# Side-chain substitutions in a nanobody against an Enterobacterales acyl-CoA dehydrogenase

Target, acyl-CoA dehydrogenase from Enterobacterales (possibly a single domain): MKKIVLTLLLASSFTMAHAAEYVKQNGALSLSTGSGTAEFNINASHGNASGVCNMEGIAESVGAGAGQRNRWVYSDSSSACVAVISELKDGSVYVMTRNCENYCGVSAVGSMDGNYREQ

Starting nanobody, numbered sequentially along the chain: QWQLVESGGGLVQAGGSLRLSCTASGFPVSTVATGWYRQTAGNEREWVALITRRGFTLYADSVKGRFTISRDNAKNTVYLQMNSLKPEDTAVYYCTASRVDRALGKYEEYWGQGTPVTVSS

In silico complex, binder last:
């Protein structure tokens, strides 16, 4: 009689940090995602001589909207600055900021916003 | 303390090249965004170039294709290779490092003393 040995494979789900780099014209976004959060760094300009933005933080995952794979929101603790980072179904990342001027040279305000594509 | 020291400035003919160096002490250059500004007499400082923590580069439109920013982490040094120099590139060039202070919700910039560049006709 052949003994049948049933091997039970335990599938362990590990949440792996995923780090990726995204670019647009005159901007770079680093995004490192984990359980419920995204650590980000944004550097951007308008391409003129007036300065750059430099912003970073830990954004919290929120419910993804239509056409999105993920969405994260960053709220500053010391200002009204808010950043919304949305991963779209095509794999690009859309950034929208409000009231984040403290992270920018005066003429660089608004340059962090837009669609970034993975490198 | 954090320090940035520029070198490599000087006098050069139009169409020539210079390489500026910026050596950091007190922090690894790979942990912050670093870059270059320049200032002509009587004017505000102008942004020139930036290299991100991850090594991506950004340029002002006036220098794209002529200037290249790079970084050597082993020497803790950032470079600005300036080619096809024009008289309007004449300025004092400043190295900067930019750090976000998450507790204060803002970024800080640290500046070197500057290195003068003169481009003659």
């Amino acid at each position: 009689m052949k003994k049948i040995v049933l091997t039970l494979l335990l599938a362990s789900s590990f949440t792996m940090a995923h780090a990726a780099e995204y670019v647009k014209q005159n901007g770079a976004l680093s995004l490192s995602t984990g359980s419920g959060t995204a650590e980000f760094n944004i550097n951007a300009s308008h391409g003129n001589a007036s300065g750059v933005c430099n912003m970073e933080g830990i954004a919290e995952s929120v419910g993804a909207g239509a056409g999105q794979r993920n969405r994260w929101v960053y709220s500053d603790s010391s200002s009204a600055c808010v950043a919304v980072i949305s991963e779209l179904k095509d794999g690009s990342v859309y950034v929208m900021t409000r009231n984040c001027e403290n992270y920018c040279g005066v003429s660089a305000v608004g340059s962090m916003d837009g669609n970034y594509r993975e490198q | 303390q954090w320090q940035l020291v520029e070198s490599g400035g000087g006098l050069v003919q139009a169409g020539g090249s210079l390489r500026l160096s910026c050596t950091a002490s007190g922090f690894p250059v790979s942990t912050v965004a670093t870059g270059w500004y320049r200032q002509t007499a009587g004017n505000e400082r102008e942004w020139v170039a930036l290299i991100t923590r991850r090594g991506f580069t950004l340029y002002a439109d006036s220098v794209k294709g002529r200037f290249t920013i790079s970084r050597d982490n082993a020497k803790n040094t950032v470079y600005l290779q300036m080619n096809s120099l024009k008289p309007e590139d004449t300025a004092v060039y400043y190295c900067t490092a930019s750090r976000v202070d998450r507790a204060l919700g803002k970024y800080e910039e640290y500046w070197g003393q500057g290195t003068p560049v003169t481009v003659s006709s």

All structures and binding effects described here came from computation, not from measurement.

(1) The first variant changed the binder's phenylalanine 56 to isoleucine in CDR2 and arginine 99 to glutamine in CDR3. Phe56 had rested against target Glu21, Val23, Ala28 and Gln119, whereas Arg99 only grazed target Asn54. Predicted affinity increased, and both substitutions were carried forward. Ile56 retained the contacts with Glu21 and Ala28, and Gln99 stayed peripheral, suggesting that a compact hydrophobic side chain at 56 sufficed on these target strands.

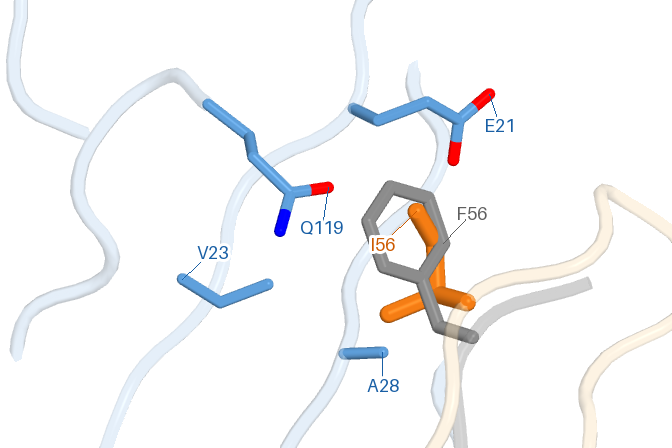
Phenylalanine 56 to isoleucine beside target Glu21, Val23, Ala28 and Gln119, with the old side chain gray, the new one orange and the target blue. These views use one predicted model apiece and draw its polar contacts as dashes; the discussion ignores those that don't recur across predictions.

(2) In CDR3, the next substitution was tyrosine 107 to asparagine. The tyrosine had lain against target Asn54, Tyr103 and Cys104 and hydrogen-bonded to the backbone of target Gly105. This variant came out ahead in the prediction and became the best design so far. Asn107 still touched Asn54 and Tyr103, adding a hydrogen bond to Asn54 and a backbone-to-backbone bond with target Asn102. A short amide probably matched this polar patch better than a ring.

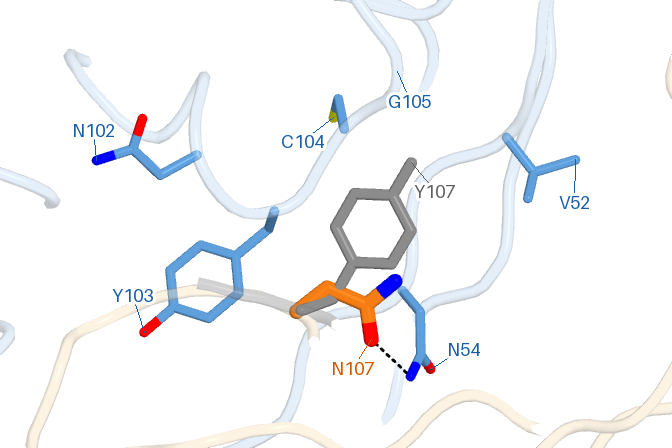
Tyrosine 107 to asparagine, with target Asn54, Asn102, Tyr103 and Cys104.

(3) Changing glutamine 99 to arginine restored the starting residue at a position that only brushed target Asn54. Predicted affinity was essentially unchanged, and Gln99 was retained. Arg99 found no stable partner on the target, which implied that the first variant owed its gain mainly to Ile56.

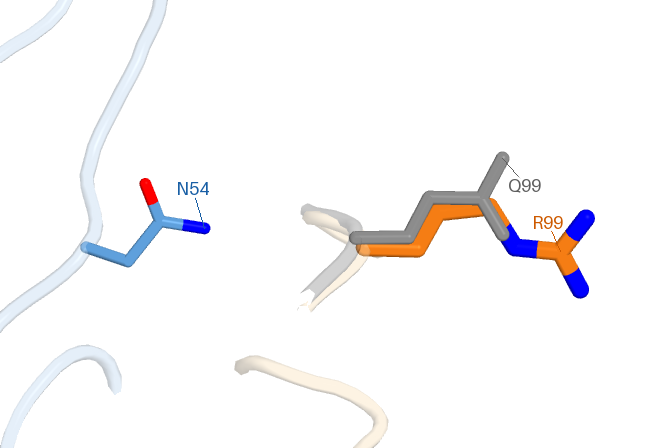
Glutamine 99 to arginine, with target Asn54.

(4) Three substitutions were combined: leucine 50 to glutamine, valine 100 to tyrosine and asparagine 107 to glutamine. On the target, Leu50 of CDR2 had contacted Asn43 and Val52, Val100 had covered Asn54, Met55, Glu56 and Tyr103, and Asn107 had bonded to Asn54 and Asn102. The variant underperformed markedly in silico. All three new residues formed hydrogen bonds, but of the valine's four partners Tyr100 kept only Tyr103. The new bonds may not have compensated for the lost close fit.

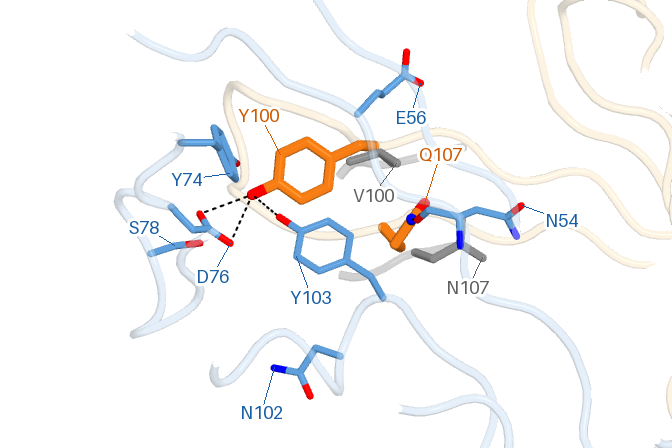
Valine 100 to tyrosine and asparagine 107 to glutamine, with target Asn54, Asp76 and Tyr103.

(5) The substitution of alanine 33 to tyrosine enlarged a CDR1 residue that had just reached target Asn43 and Asn54. It was predicted to diminish binding greatly. Tyr33 pressed against target Asn43 and Val52, while the binder's framework residues Glu46 and Trp47 lost their hold on target Ala49. The ring was probably too large to fit without disturbing other contacts.

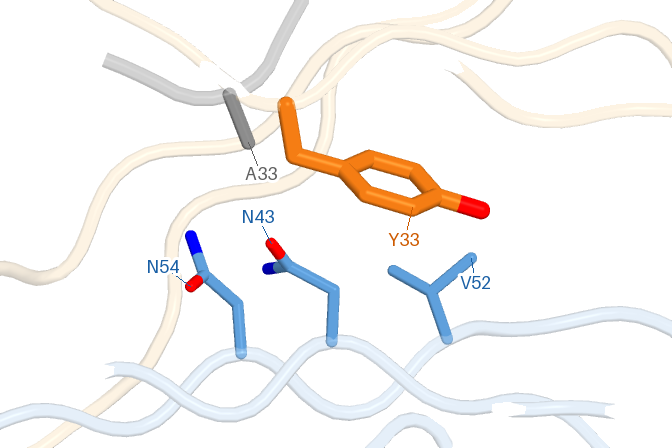
Alanine 33 to tyrosine, with target Asn43, Val52 and Asn54.

(6) Changing asparagine 107 to aspartate put a charge on the residue that bonded to target Asn54 and Asn102 and leaned on target Tyr103. Predicted affinity decreased sharply. The complex could not be modelled reliably, so no contacts explained the result. A partly buried carboxylate, unable to donate hydrogen bonds as the amide does, would plausibly be costly.

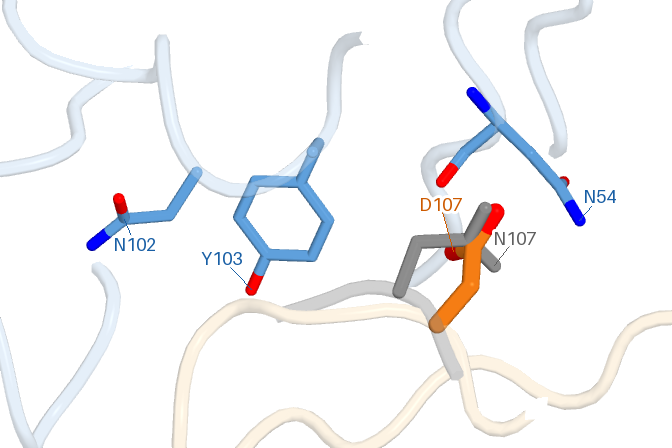
Asparagine 107 to aspartate, with target Asn54, Asn102 and Tyr103.

(7) This variant paired arginine 53 to proline with leucine 104 to tyrosine. Arg53, in CDR2, had lain against target Asn41 and formed a salt bridge with target Glu56; Leu104 had skimmed target Ser78. It was expected to be a much weaker binder. Pro53 scarcely reached target Asn43, Tyr104 made no lasting contact, and the nanobody shifted on the target. Losing the salt bridge and constraining the loop were likely causes, although neither substitution was tested alone.

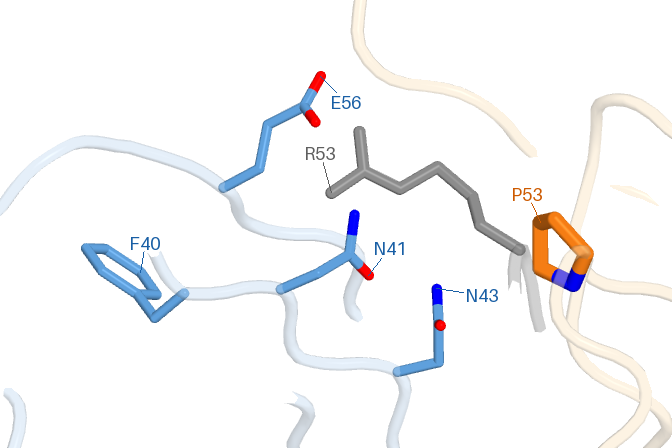
Arginine 53 to proline, with target Asn41, Asn43 and Glu56.

(8) CDR3 received glutamine 99 to serine, arginine 102 to threonine and alanine 103 to histidine. Gln99 had been marginal, Arg102 had formed a salt bridge with target Glu56, and the Ala103 backbone had bonded to target Ser78. The combination came out far behind in the prediction. Thr102 took over the backbone bond to Ser78, but the salt bridge and the framework contacts with target Ala49 disappeared. An altered loop conformation may have been responsible.

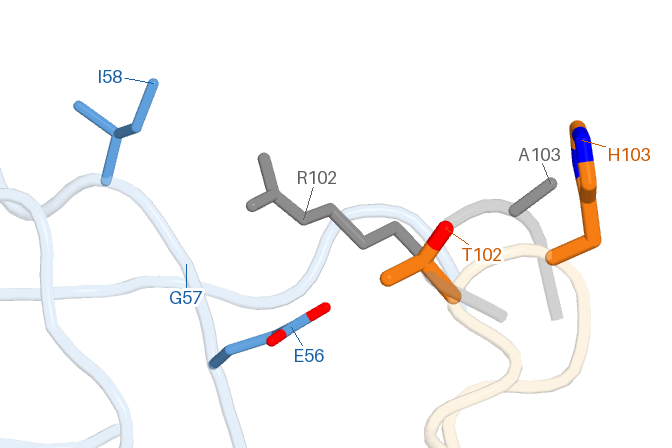
Arginine 102 to threonine and alanine 103 to histidine, with target Glu56, Gly57 and Ile58.

(9) With alanine 33 to valine, a branched side chain replaced the methyl group that lightly touched target Asn43 and Asn54. The variant performed about equally in silico, and alanine was kept. Val33 met both asparagines more fully, while binder Ser98 lost its packing against target Asn54 and Asn107 its backbone bond to target Asn102. These effects may have cancelled.

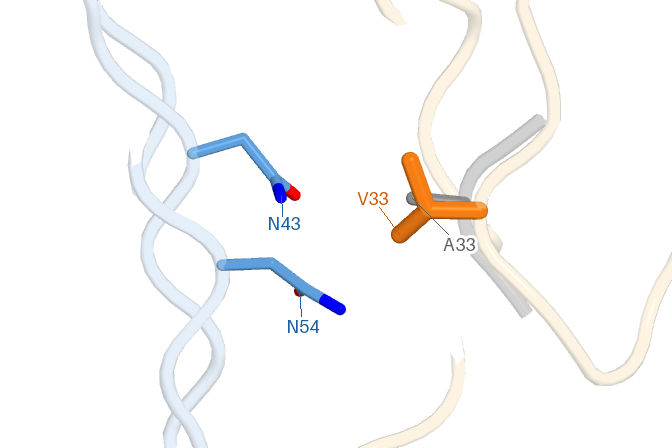
Alanine 33 to valine, with target Asn43 and Asn54.

(10) The substitution of leucine 58 to alanine shortened a CDR2 side chain that sat against target Asn26, Gly27 and Asn43. A large decrease in predicted affinity followed. Ala58 hardly reached Gly27, and the binder also lost packing against target Ala49 and Val52. The leucine's bulk appeared to support both its own patch and the seating of its neighbours.

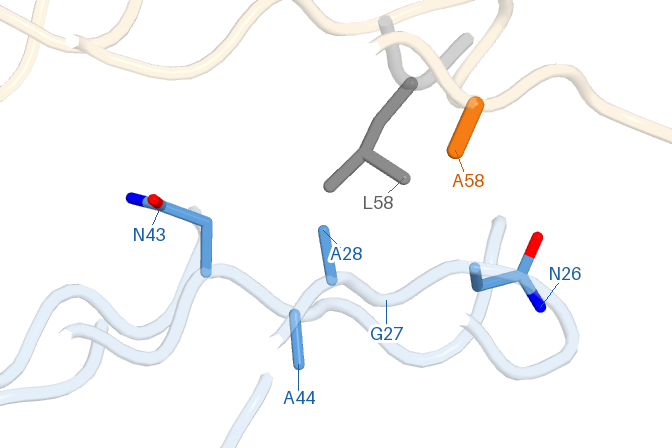
Leucine 58 to alanine, with target Asn26, Gly27 and Asn43.

(11) Another variant combined leucine 50 to tryptophan, valine 100 to tyrosine and lysine 106 to methionine. Leu50 had touched target Asn43 and Val52, Val100 target Asn54 through Glu56 and Tyr103, and Lys106 target Asn102. Together the substitutions were predicted to diminish binding severely. The nanobody moved, Trp50 kept only Val52, Tyr100 lay on Asn102 and Tyr103, and Met106 made little contact. The two large rings probably fitted poorly where aliphatic residues had sat.

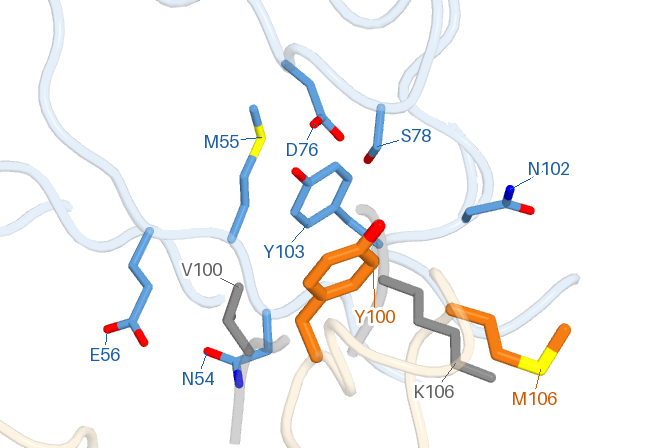
Valine 100 to tyrosine and lysine 106 to methionine, with target Asn54, Glu56, Asn102 and Tyr103.

(12) Arginine 53 to glycine was tested with asparagine 107 to histidine. The arginine had engaged target Asn41 and Glu56, and the asparagine target Asn54, Asn102 and Tyr103. In the prediction, the pair fell far behind the best design so far. The binder settled differently, with Gly53 making no stable contact and His107 staying by Asn102 and Tyr103 without bonding to Asn54. Either lost polar interaction could have contributed.

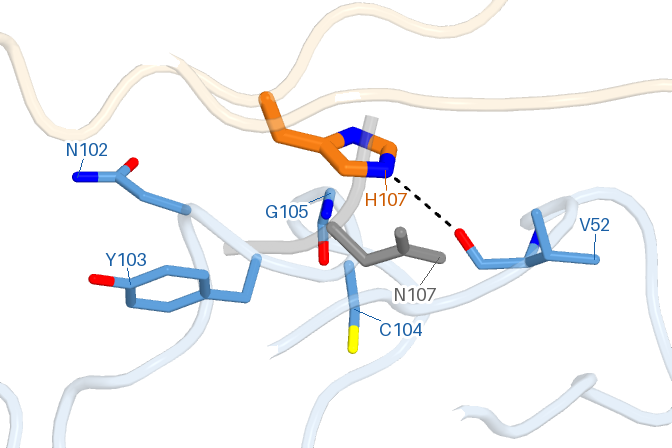
Asparagine 107 to histidine, with target Asn102, Tyr103, Cys104 and Gly105 and the old binder superimposed on the new pose.

(13) The next pair was arginine 53 to lysine and glycine 105 to proline. Arg53 had contacted target Asn41 and Glu56, and the backbone of binder Gly105 had bonded to target Ser78. Predicted affinity decreased steeply. Lys53 preserved the salt bridge, but the Asn41 contact and the bond from position 105 to Ser78 were lost as the binder shifted. Proline, rigid and lacking an amide hydrogen, may have distorted CDR3, though lysine could also have been an inadequate replacement.

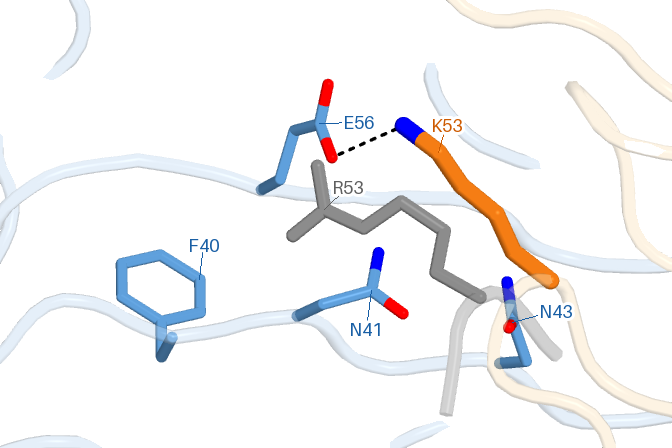
Arginine 53 to lysine, with target Asn41, Asn43 and Glu56.

(14) Leucine 50 to isoleucine, arginine 54 to leucine and arginine 102 to glutamine were introduced together. Leu50 had rested on target Asn43 and Val52, and the arginines had formed salt bridges with target Glu21 and Glu56, respectively. The result was expected to be a far weaker binder. Ile50 retained only Val52, Leu54 lay against target Glu21 and Ser30, and Gln102 hydrogen-bonded to target Ser78 and the Glu56 backbone. Removing two positive charges opposite glutamates was a plausible cause.

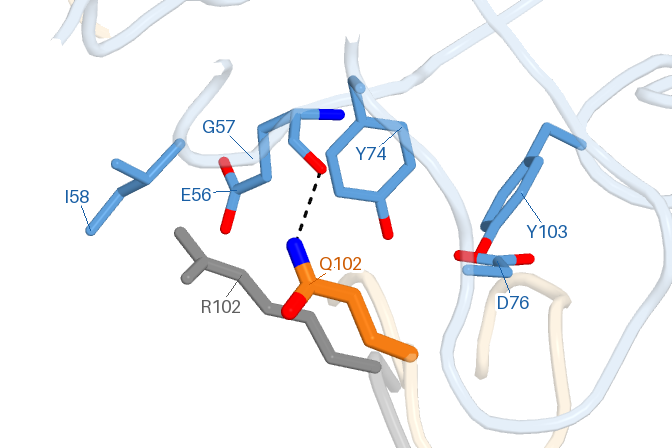
Arginine 102 to glutamine, with target Glu56, Gly57, Tyr74 and Asp76.

(15) Threonine 52 to arginine, in CDR2, was accompanied by arginine 102 to leucine. Thr52 had touched target Asn43, and Arg102 had paired with target Glu56. Predicted affinity stayed about level, and neither substitution was adopted. Arg52 formed a salt bridge with target Glu21 and hydrogen bonds to target Ala28, Ser30, Asn41 and Asn43, while Leu102 made only glancing contacts. The new network may have been offset by the lost Glu56 pairing or by the cost of burying polar groups.

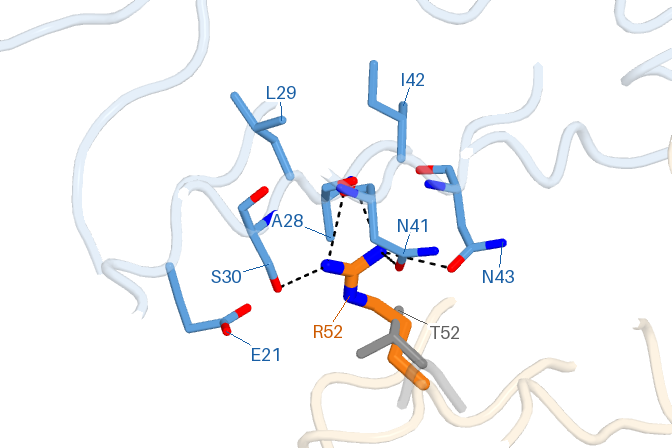
Threonine 52 to arginine, with target Glu21, Ala28, Ser30, Asn41 and Asn43.

(16) Threonine 52 to leucine was combined with asparagine 107 to tyrosine, replacing one residue that contacted target Asn43 and another that bonded to target Asn54 and Asn102. In silico, the variant underperformed by a wide margin. No dependable binding arrangement emerged to explain this. Tyrosine had already been less favored at 107, and the larger leucine may have added a penalty at 52.

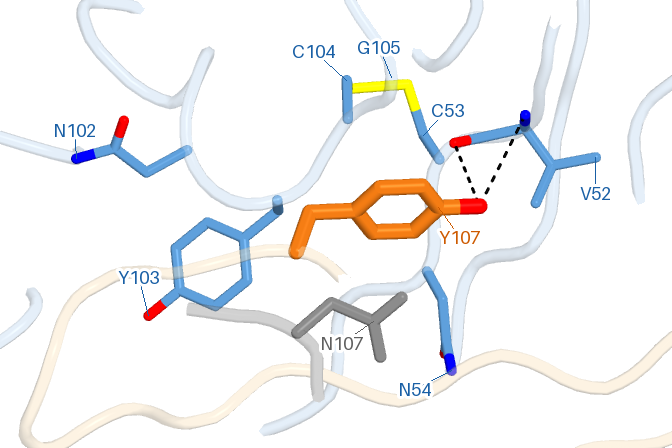
Asparagine 107 to tyrosine, with target Asn54, Asn102, Tyr103 and Cys104.

(17) Changing alanine 33 to aspartate placed a carboxylate where the methyl group had grazed target Asn43 and Asn54. This was predicted to diminish binding strongly. Asp33 hydrogen-bonded to both asparagines, but binder Trp47, Leu50 and Arg53 lost packing against target Ala49, Val52 and Asn41, respectively. Since the similarly sized valine was tolerated, the cost of desolvating a charge seemed a likelier explanation than bulk.

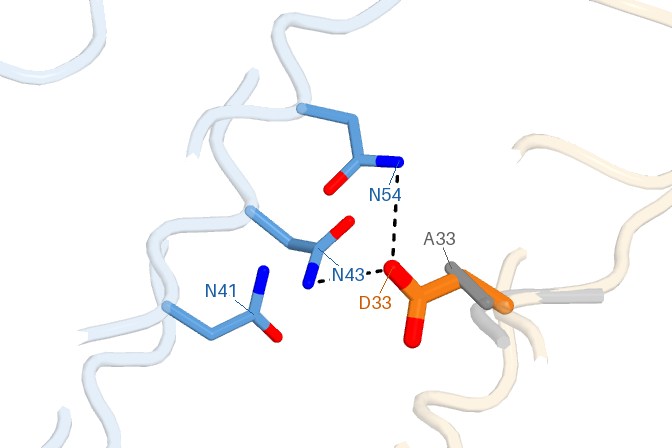
Alanine 33 to aspartate, with target Asn41, Asn43 and Asn54.

(18) Glutamine 99 to serine was paired with lysine 106 to isoleucine. Gln99 had lightly touched target Asn54, and Lys106 had lain along target Asn102. The prediction placed this variant far behind. Both new residues kept those contacts, yet the binder shifted and its framework released target Ala49. The local contacts did not explain the result.

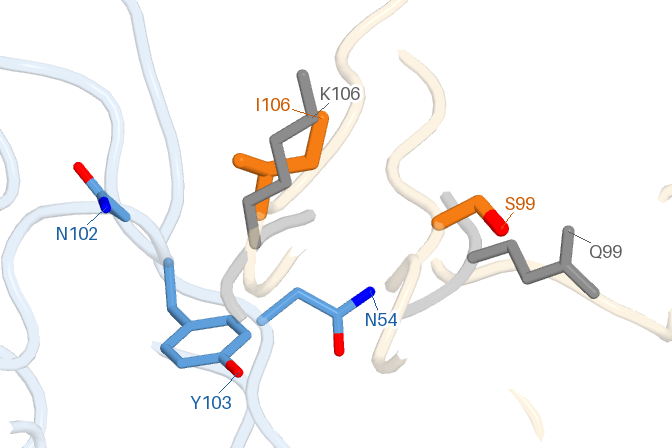
Lysine 106 to isoleucine and glutamine 99 to serine, with target Asn54, Asn102 and Tyr103.

(19) Serine 30 to glycine in CDR1 was combined with serine 98 to asparagine and glutamate 108 to isoleucine in CDR3. Of the old residues, only Ser98 had a steady partner, target Asn54. The variant outperformed the best design so far in silico, and all three substitutions were kept. Asn98 still rested on Asn54, while Gly30 and Ile108 made no stable contact. In the framework, Tyr37 gained packing against target Gly51, and Trp47 lost it against target Ala49. These changes did not clearly explain the gain, and no single substitution could be credited.

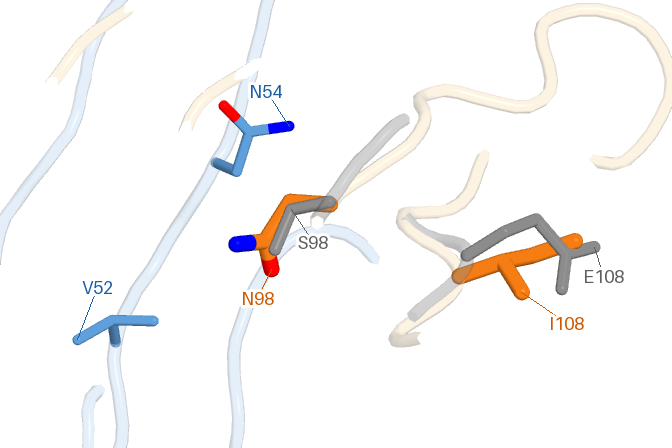
Serine 98 to asparagine and glutamate 108 to isoleucine, with target Val52 and Asn54.

Variant 19 was the best design overall and was expected to be a much stronger binder than the starting nanobody, from which it differed by Gly30, Ile56, Asn98, Gln99, Asn107 and Ile108.

Final sequence: QWQLVESGGGLVQAGGSLRLSCTASGFPVGTVATGWYRQTAGNEREWVALITRRGITLYADSVKGRFTISRDNAKNTVYLQMNSLKPEDTAVYYCTANQVDRALGKNIEYWGQGTPVTVSS

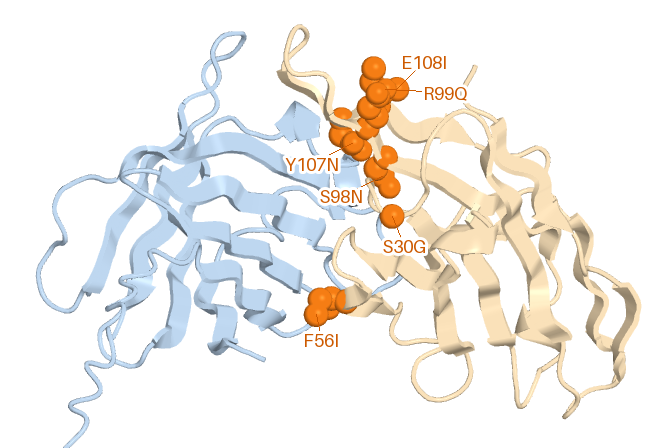
The final complex, with the target pale blue, the binder pale orange and the side chains that differ from the start as orange spheres.

Overall, the predictions favored a CDR2 that laid medium-sized aliphatic side chains on the target: Leu50 against Asn43 and Val52, Ile56 against Glu21, Val23 and Ala28, and Leu58 against Asn26, Gly27 and Asn43. Beside them, binder Arg53 and Arg54 paired with target Glu56 and Glu21. In CDR3, the preferred arrangement had a compact Val100 on target Asn54 through Glu56, a flexible Gly105 bonded to target Ser78, Lys106 against target Asn102, and a short neutral amide at 107 bonded to target Asn54. The binder's framework residues Tyr37, Glu46, Trp47 and Asp61 completed the interface along the target loop from Ser45 to Val52.

The clearest changes to avoid, each predicted from a single substitution, were a large ring or a negative charge at binder position 33, truncation at 58 and a negative charge at 107. Aromatic residues at 50 and 100, proline at 53 or 105, and loss of the CDR2 arginines were also disfavored, although only in combinations. Additional hydrogen bonds did not reliably raise predicted affinity when existing packing or salt bridges were lost in exchange.